# Substitutions in a minibinder against a TrfB repressor domain protein

The target was a bacterial TrfB transcriptional repressor protein domain-containing protein.

Target sequence: MARKQTRSMTQEEWDRLLPAMQTFTHLSTEIGHSVLVKGESNKDVAERVGRTKQNVGSTVKRIWDLYQSLAVDIEGEKLRKVDVWIPEKLALKVLKEAEKYAINQSKVE

Starting binder: DIIREYLSNLLGQFIYMDGLDEKEKERLRKAADNVDKMSKKEIRKILEELLEIAKKVAKSPQAKYFLISRTKRLMEMLEEEQ

The two are predicted to dock like this:
Amino acid sequence: MARKQTRSMTQEEWDRLLPAMQTFTHLSTEIGHSVLVKGESNKDVAERVGRTKQNVGSTVKRIWDLYQSLAVDIEGEKLRKVDVWIPEKLALKVLKEAEKYAINQSKVE
Amino acid sequence: DIIREYLSNLLGQFIYMDGLDEKEKERLRKAADNVDKMSKKEIRKILEELLEIAKKVAKSPQAKYFLISRTKRLMEMLEEEQ
Repeated sequence: MARKQTRSMTQEEWDRLLPAMQTFTHLSTEIGHSVLVKGESNKDVAERVGRTKQNVGSTVKRIWDLYQSLAVDIEGEKLRKVDVWIPEKLALKVLKEAEKYAINQSKVE
Repeated sequence: DIIREYLSNLLGQFIYMDGLDEKEKERLRKAADNVDKMSKKEIRKILEELLEIAKKVAKSPQAKYFLISRTKRLMEMLEEEQ
């Protein structure tokens, strides 16, 4: 499936999404990865983690919507690689702000 | 406890990133299961280990920088707690 009509993402896409998931619980992270990256069914994951299929589905939808919103928010922006010397405090602030564009980094190369 | 909650979440992010083998994942899972019982010294030790993992193992630059930053912030919060 090359299109995103089925809810899935690659491990690389997952890694780029991690900064947006900092508030997610360990369990929600496990559920999302199992379904969206490994391709396990909601039913199988729910049984393994001791949750309802509805809870698993809701968690997956939350992560999927986040993935979709990051792709949409970033696609309209022009990206430019920056290679200059700046004060360290500013560099850290820029890198922190750049995290929201993580999913689109591969697209500009 | 907010430190332990943040540590549990952080461990999940490390477990499911690219780069860790199953042995390392299982060790981190056991740490996550034990977070409520960990002393301050034990939490400091696991955070130091996570920092090295982020630097050496994370394959995505975005995940790497995020995990380094997140781990360092939690270390700072730990040392501010009396």

All structures and binding effects here were computed, and none should be taken as an experimental result.

## Variant 1

N9R was predicted to impair binding. Asn9, in the binder's first helix, had rested against target Thr25, whereas arginine lay against Thr23. The longer side chain found no charged partner on this loop, and the starting design remained the template.

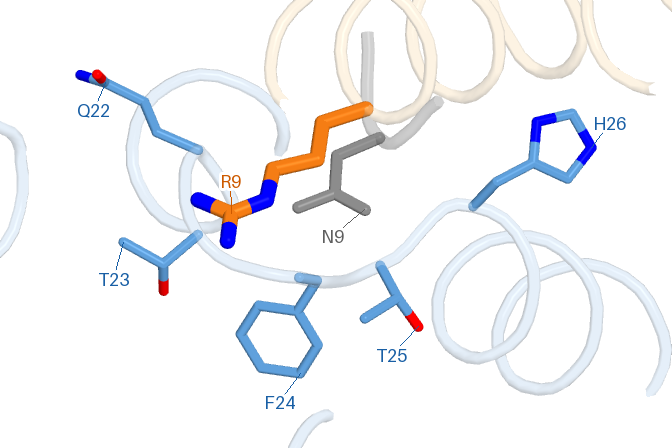
N9R beside target Thr23 and Thr25, with the old side chain in gray, the new one in orange and target residues in blue. The close-ups each come from a single predicted structure, whose polar contacts are dashed; the text goes by what most predictions agree on, which may be fewer bonds.

## Variant 2

With S60R in place, the modelled binder underperformed the template. Loop residue Ser60 had touched target Asp15. Arginine formed a salt bridge with target Glu12 but also approached target Arg16, which lost its contact with binder Gln62. Repulsion between the arginines may have outweighed the bridge.

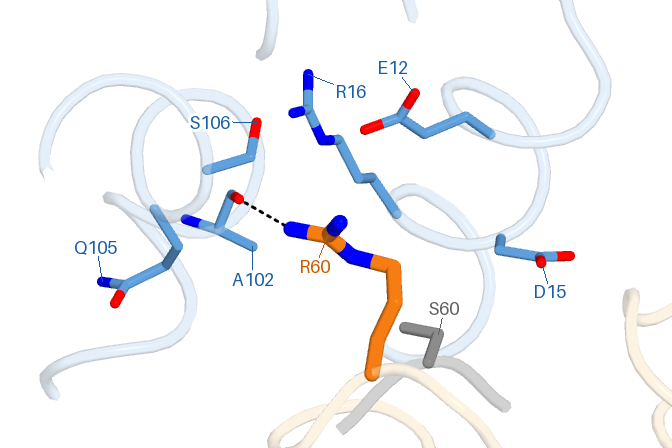
S60R with target Glu12, Asp15 and Arg16.

## Variant 3

The prediction for S8D/M17A/S60R was favorable, and it became the template. Ser8 had hydrogen-bonded to target His26 through its own backbone. In a shifted pose, Asp8 bonded to both the ring and backbone of His26 and nestled against target Thr25, while binder Asn9 gained bonds to the backbone of target Met21 and Gln22.

Ala17, like methionine, only grazed the target, and Arg60 again sat by target Glu12 and Arg16. Since S60R alone had fared worse, the gain probably involved the other substitutions, though neither was isolated.

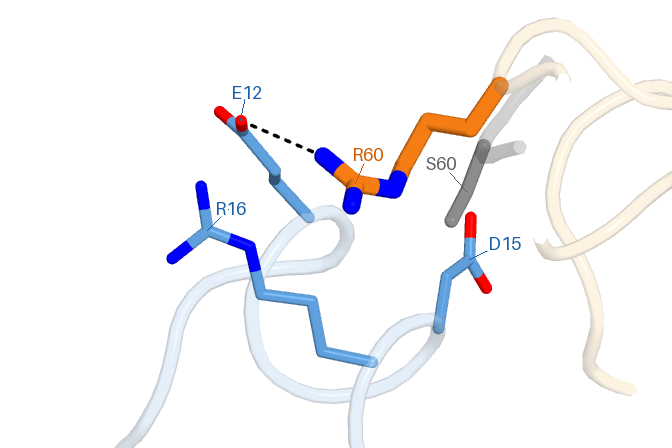
S60R with target Glu12, Asp15 and Arg16.

## Variant 4

The N9D/Y16T/D18M variant lost much of its predicted affinity and had no reliable docking position. Aspartate could not replace Asn9 as a hydrogen-bond donor to the target backbone. Threonine removed the Tyr16 ring from target Trp14, Thr29, Glu30 and His33, and methionine replaced Asp18 beside target Gln11. Any of these could have contributed.

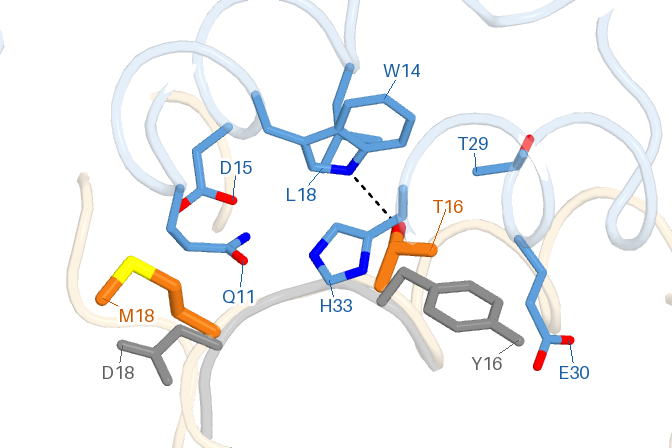
Y16T and D18M with target Gln11, Trp14, Asp15, Thr29, Glu30 and His33.

## Variant 5

G12D/D33L/F66L was a probable severe impairment, with the binder's placement left uncertain. Gly12 had skimmed target His26 and Thr29, where an added side chain might not fit. Leucine could not reproduce the hydrogen bond from binder Asp33 to His26, and Leu66 offered less surface than phenylalanine to target Leu18, Pro19 and Gln22.

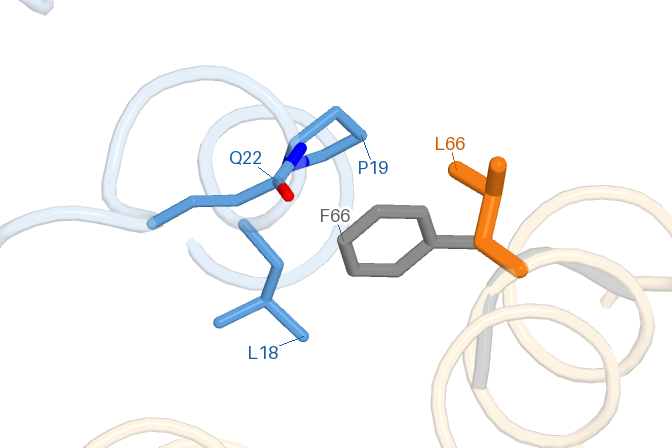
F66L overlaid on the template's pose, with target Leu18, Pro19 and Gln22.

## Variant 6

With A17Y/F66D/R70H, predicted binding fell far below the template's, and no convincing complex emerged. Aspartate in place of Phe66 would put a charge against nonpolar target Leu18 and Pro19. Histidine might fall short of target Gln22, which Arg70 had hydrogen-bonded, and Tyr17 added bulk at the interface's edge. Their effects could not be separated.

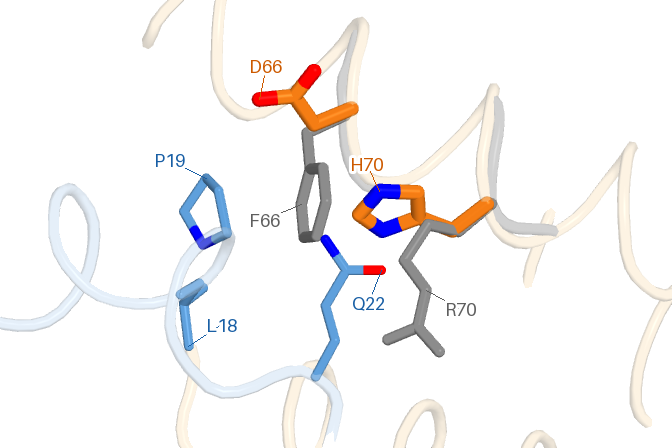
F66D and R70H overlaid on the template's pose, with target Leu18, Pro19 and Gln22.

## Variant 7

The computed verdict on Q13V/A32N/R60Y was strongly unfavorable, and the binding mode was unresolved. Gln13 had contacted target Leu18 and bonded to its backbone; valine is shorter and less suited to a helix. Asparagine enlarged Ala32 beside target His26, and tyrosine removed the charge that had paired Arg60 with target Glu12.

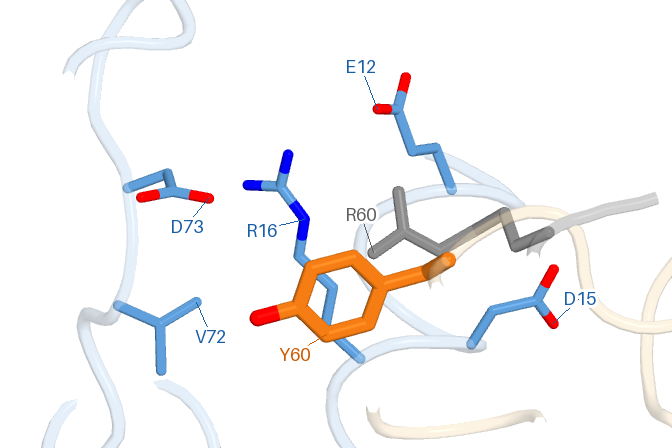
R60Y with target Glu12, Asp15 and Arg16.

## Variant 8

The Y16W/A32V/F66L variant was predicted to lose affinity sharply and could not be placed with confidence. Tryptophan may have been too large for the site Tyr16 occupied by target Trp14 and His33, and valine may have crowded target His26. Phe66, which covered target Leu18 and Pro19, was again shortened, though never on its own.

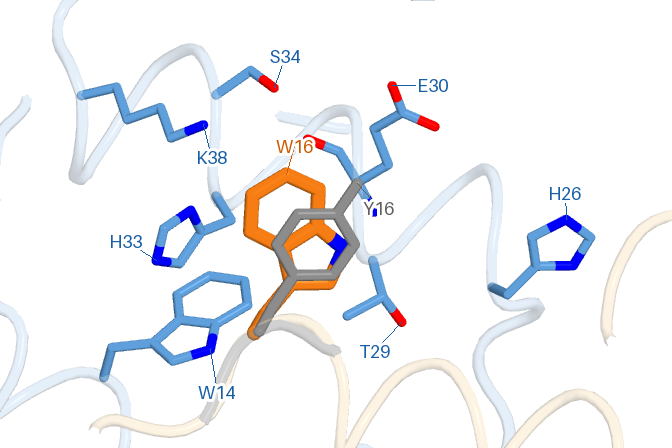
Y16W overlaid on the template's pose, with target Trp14, Thr29, Glu30 and His33.

## Variant 9

G12T/A17Q/R70S came out as a probable major setback, without a dependable pose. Serine was presumably too short to keep Arg70's bond to target Gln22, and glutamine lengthened the peripheral Ala17. Threonine, like aspartate earlier, added bulk where Gly12 passed target His26 and Thr29, so crowding was again plausible.

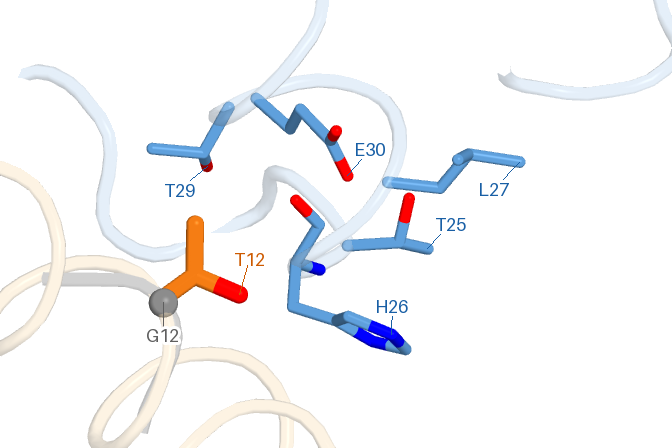
G12T overlaid on the template's pose, with target His26 and Thr29.

## Variant 10

With R60Q, the binder was predicted to outbind the template, and so replaced it. Glutamine gave up the salt bridge to target Glu12, hydrogen-bonded to that residue's backbone instead, and still lay against target Arg16. Binder Ala63 also settled onto target Asp15. A neutral side chain probably suited this patch of mixed charges because it kept contact without repelling Arg16.

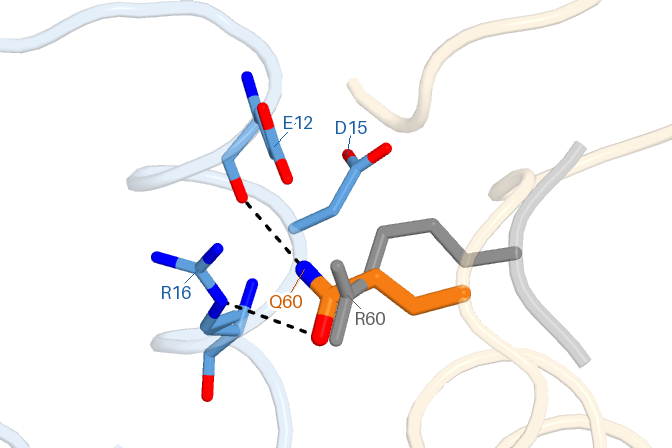
R60Q with target Glu12, Asp15 and Arg16.

## Variant 11

The prediction for D8N/Y16L/A63K was markedly unfavorable. The pose shifted, and Asn8 kept the bond to the backbone of target His26 but lost the one aspartate had made to the ring. Leu16 touched the same residues as tyrosine, yet its main chain no longer bonded to target Gln11 and Trp14. Lys63 turned alanine's simple contact with target Asp15 into a salt bridge, which evidently did not compensate.

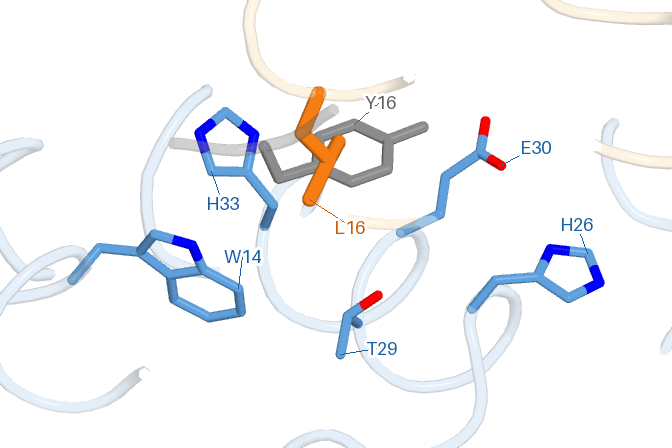
Y16L with target Trp14, Thr29, Glu30 and His33.

## Variant 12

The N9L/Y16N/Q60F variant suffered a large loss of computed affinity, and its position became unclear. Leucine and phenylalanine could not make the side-chain hydrogen bonds that Asn9 and Gln60 had directed at the backbone of target Phe24 and Glu12, respectively. Asparagine also stripped the ring from binder position 16, beside target Trp14.

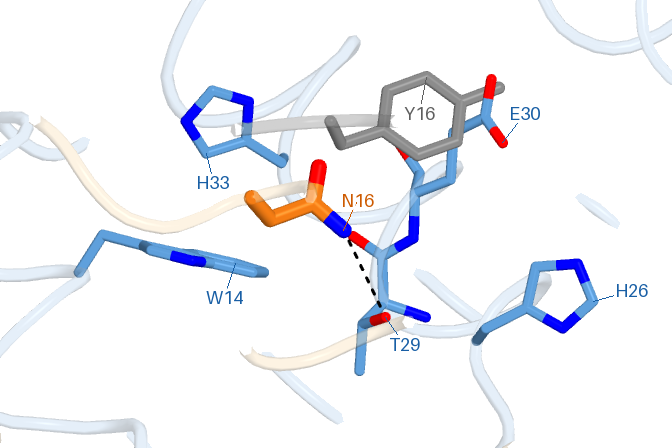
Y16N with target Trp14, Thr29, Glu30 and His33.

## Variant 13

A17P was predicted to be a severe impairment. Ala17 had only brushed target Gln11, Asp15 and Leu18, and proline brushed Gln11 alone. However, the pose moved, and the flanking binder residues Tyr16 and Asp18 lost their main-chain bonds to target Trp14 and Asp15. Proline, being rigid and lacking an amide hydrogen, probably distorted the turn leaving the first helix.

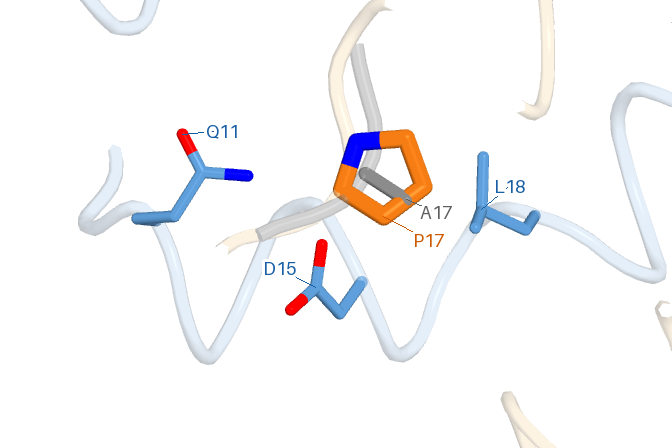
A17P with target Gln11, Asp15 and Leu18, the template overlaid on the new pose.

## Variant 14

Carrying Q13F/A32H/A58Y, the modelled binder fell well short of the template and found no trustworthy pose. Each substitution introduced a ring: for Gln13 against target Leu18, for Ala32 against target His26, and for Ala58 near target Asp15. Crowding was a reasonable guess, but it could not be traced to one site.

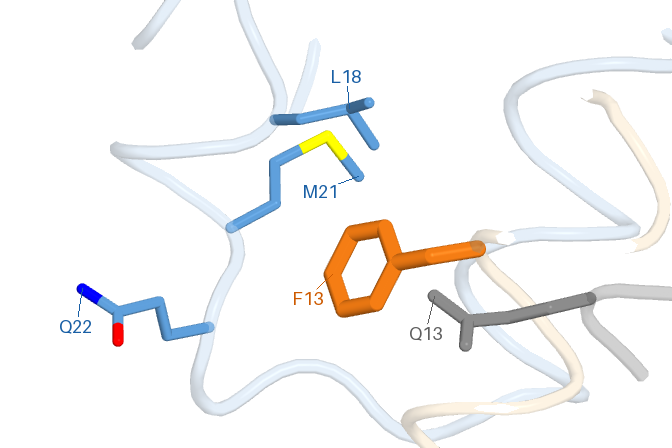
Q13F with target Leu18, Met21 and Gln22.

## Variant 15

Q13L/Y16F/D18E received a favorable prediction and became the template. Leu13 gave up glutamine's hydrogen bond but stayed against target Leu18, a natural hydrophobic pairing. Phe16 retained tyrosine's contacts, suggesting that the hydroxyl was dispensable, and Glu18 matched aspartate's contacts with target Gln11 and Asp15.

Elsewhere, binder Arg29 gained a salt bridge with target Glu30, and binder Asn9 recovered a bond to the backbone of target Met21. No one substitution could be credited.

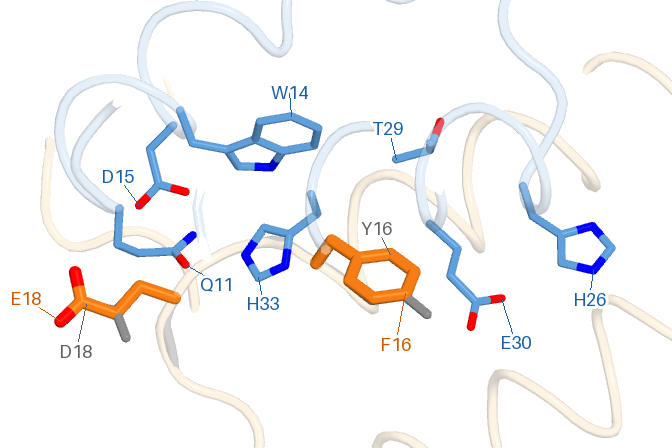
Y16F and D18E with target Gln11, Trp14, Asp15, Thr29, Glu30 and His33.

## Variant 16

The F16R/A32L/K59R variant lost heavily in predicted affinity, with no credible docked arrangement. Arginine put a flexible, charged chain where the Phe16 ring had met target Trp14 and His33. Leucine enlarged Ala32 against target His26, while the conservative change at Lys59 lay at the margin, near target Asp15.

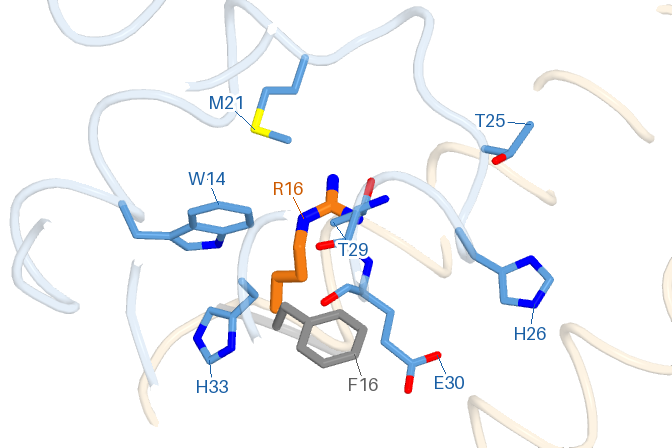
F16R overlaid on the template's pose, with target Trp14, Thr29, Glu30 and His33.

## Variant 17

R29E was a probable large impairment. Arg29, in the binder's second helix, had paired with target Glu30, whereas glutamate made no lasting contact. Binder Asp8 also lost its bond to the ring of target His26, and binder Phe16 its packing against target Trp14. Because earlier templates had managed without this bridge, repulsion from Glu30 may have added to the damage.

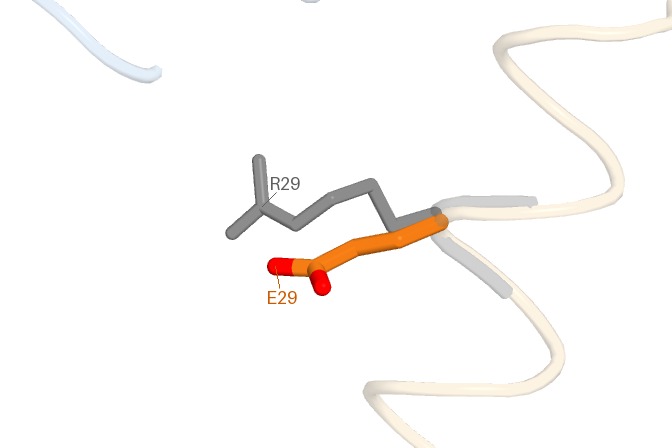
R29E, with the template overlaid on the new pose and no target residue near enough to draw.

## Variant 18

With F16Y/A17F/A63S, the binder was predicted to underperform the template badly. Tyr16 kept phenylalanine's contacts, Phe17 pressed on target Asp15 and Leu18 where alanine had hardly reached, and Ser63 loosened alanine's contact with Asp15. Binder Glu18, Arg29 and Gln60 lost their bonds to target Asp15, Glu30 and Glu12, respectively. Earlier templates had accommodated tyrosine, so bulk at position 17 or polarity at 63 seemed likelier causes.

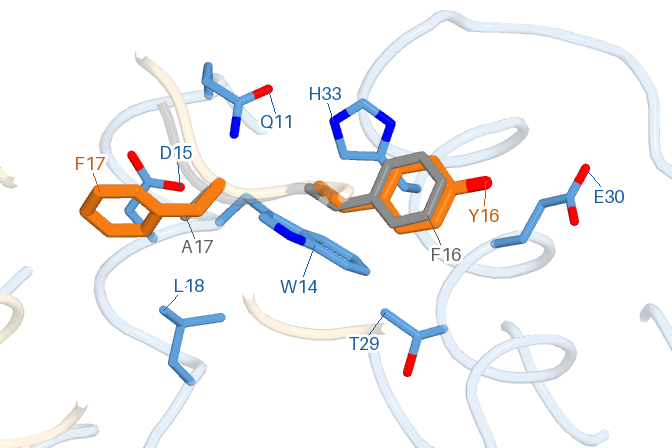
F16Y and A17F with target Trp14, Asp15, Leu18 and His33, the template overlaid on the new pose.

## The final design

Variant 15 was the best overall, carrying S8D/Q13L/Y16F/M17A/D18E/S60Q relative to the start. Its predicted binding was far better than the starting design's, and its interface was modelled with confidence.

Final binder: DIIREYLDNLLGLFIFAEGLDEKEKERLRKAADNVDKMSKKEIRKILEELLEIAKKVAKQPQAKYFLISRTKRLMEMLEEEQ

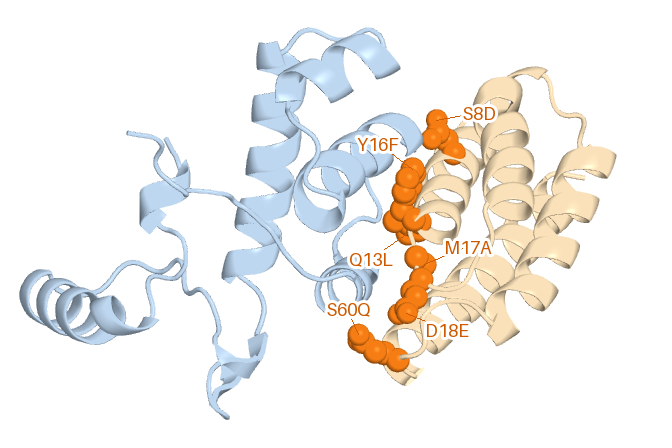
The final complex, with the target in pale blue, the binder in pale orange and side chains that differ from the start as orange spheres.

## What this target wants from a binder

The predictions favored a nonpolar center: phenylalanine or tyrosine at binder position 16 against target Trp14, Thr29, Glu30 and His33, with binder Leu13 and Phe66 covering target Leu18. Around it, they favored binder Asp8 and Asp33 bonding to target His26, Asn9 to the backbone of the target's Met21–Phe24 loop, and Arg70 to target Gln22. Binder position 29 did best with a positive charge facing target Glu30, and position 60 with neutral glutamine between target Glu12 and Arg16.

The models argued against proline at binder position 17, an acid at 29 and arginine at 9. They also favored keeping binder Gly12, Ala17, Ala32 and Ala63 small and leaving the rings at 16 and 66 in place, although that evidence came mostly from combined substitutions and was less certain.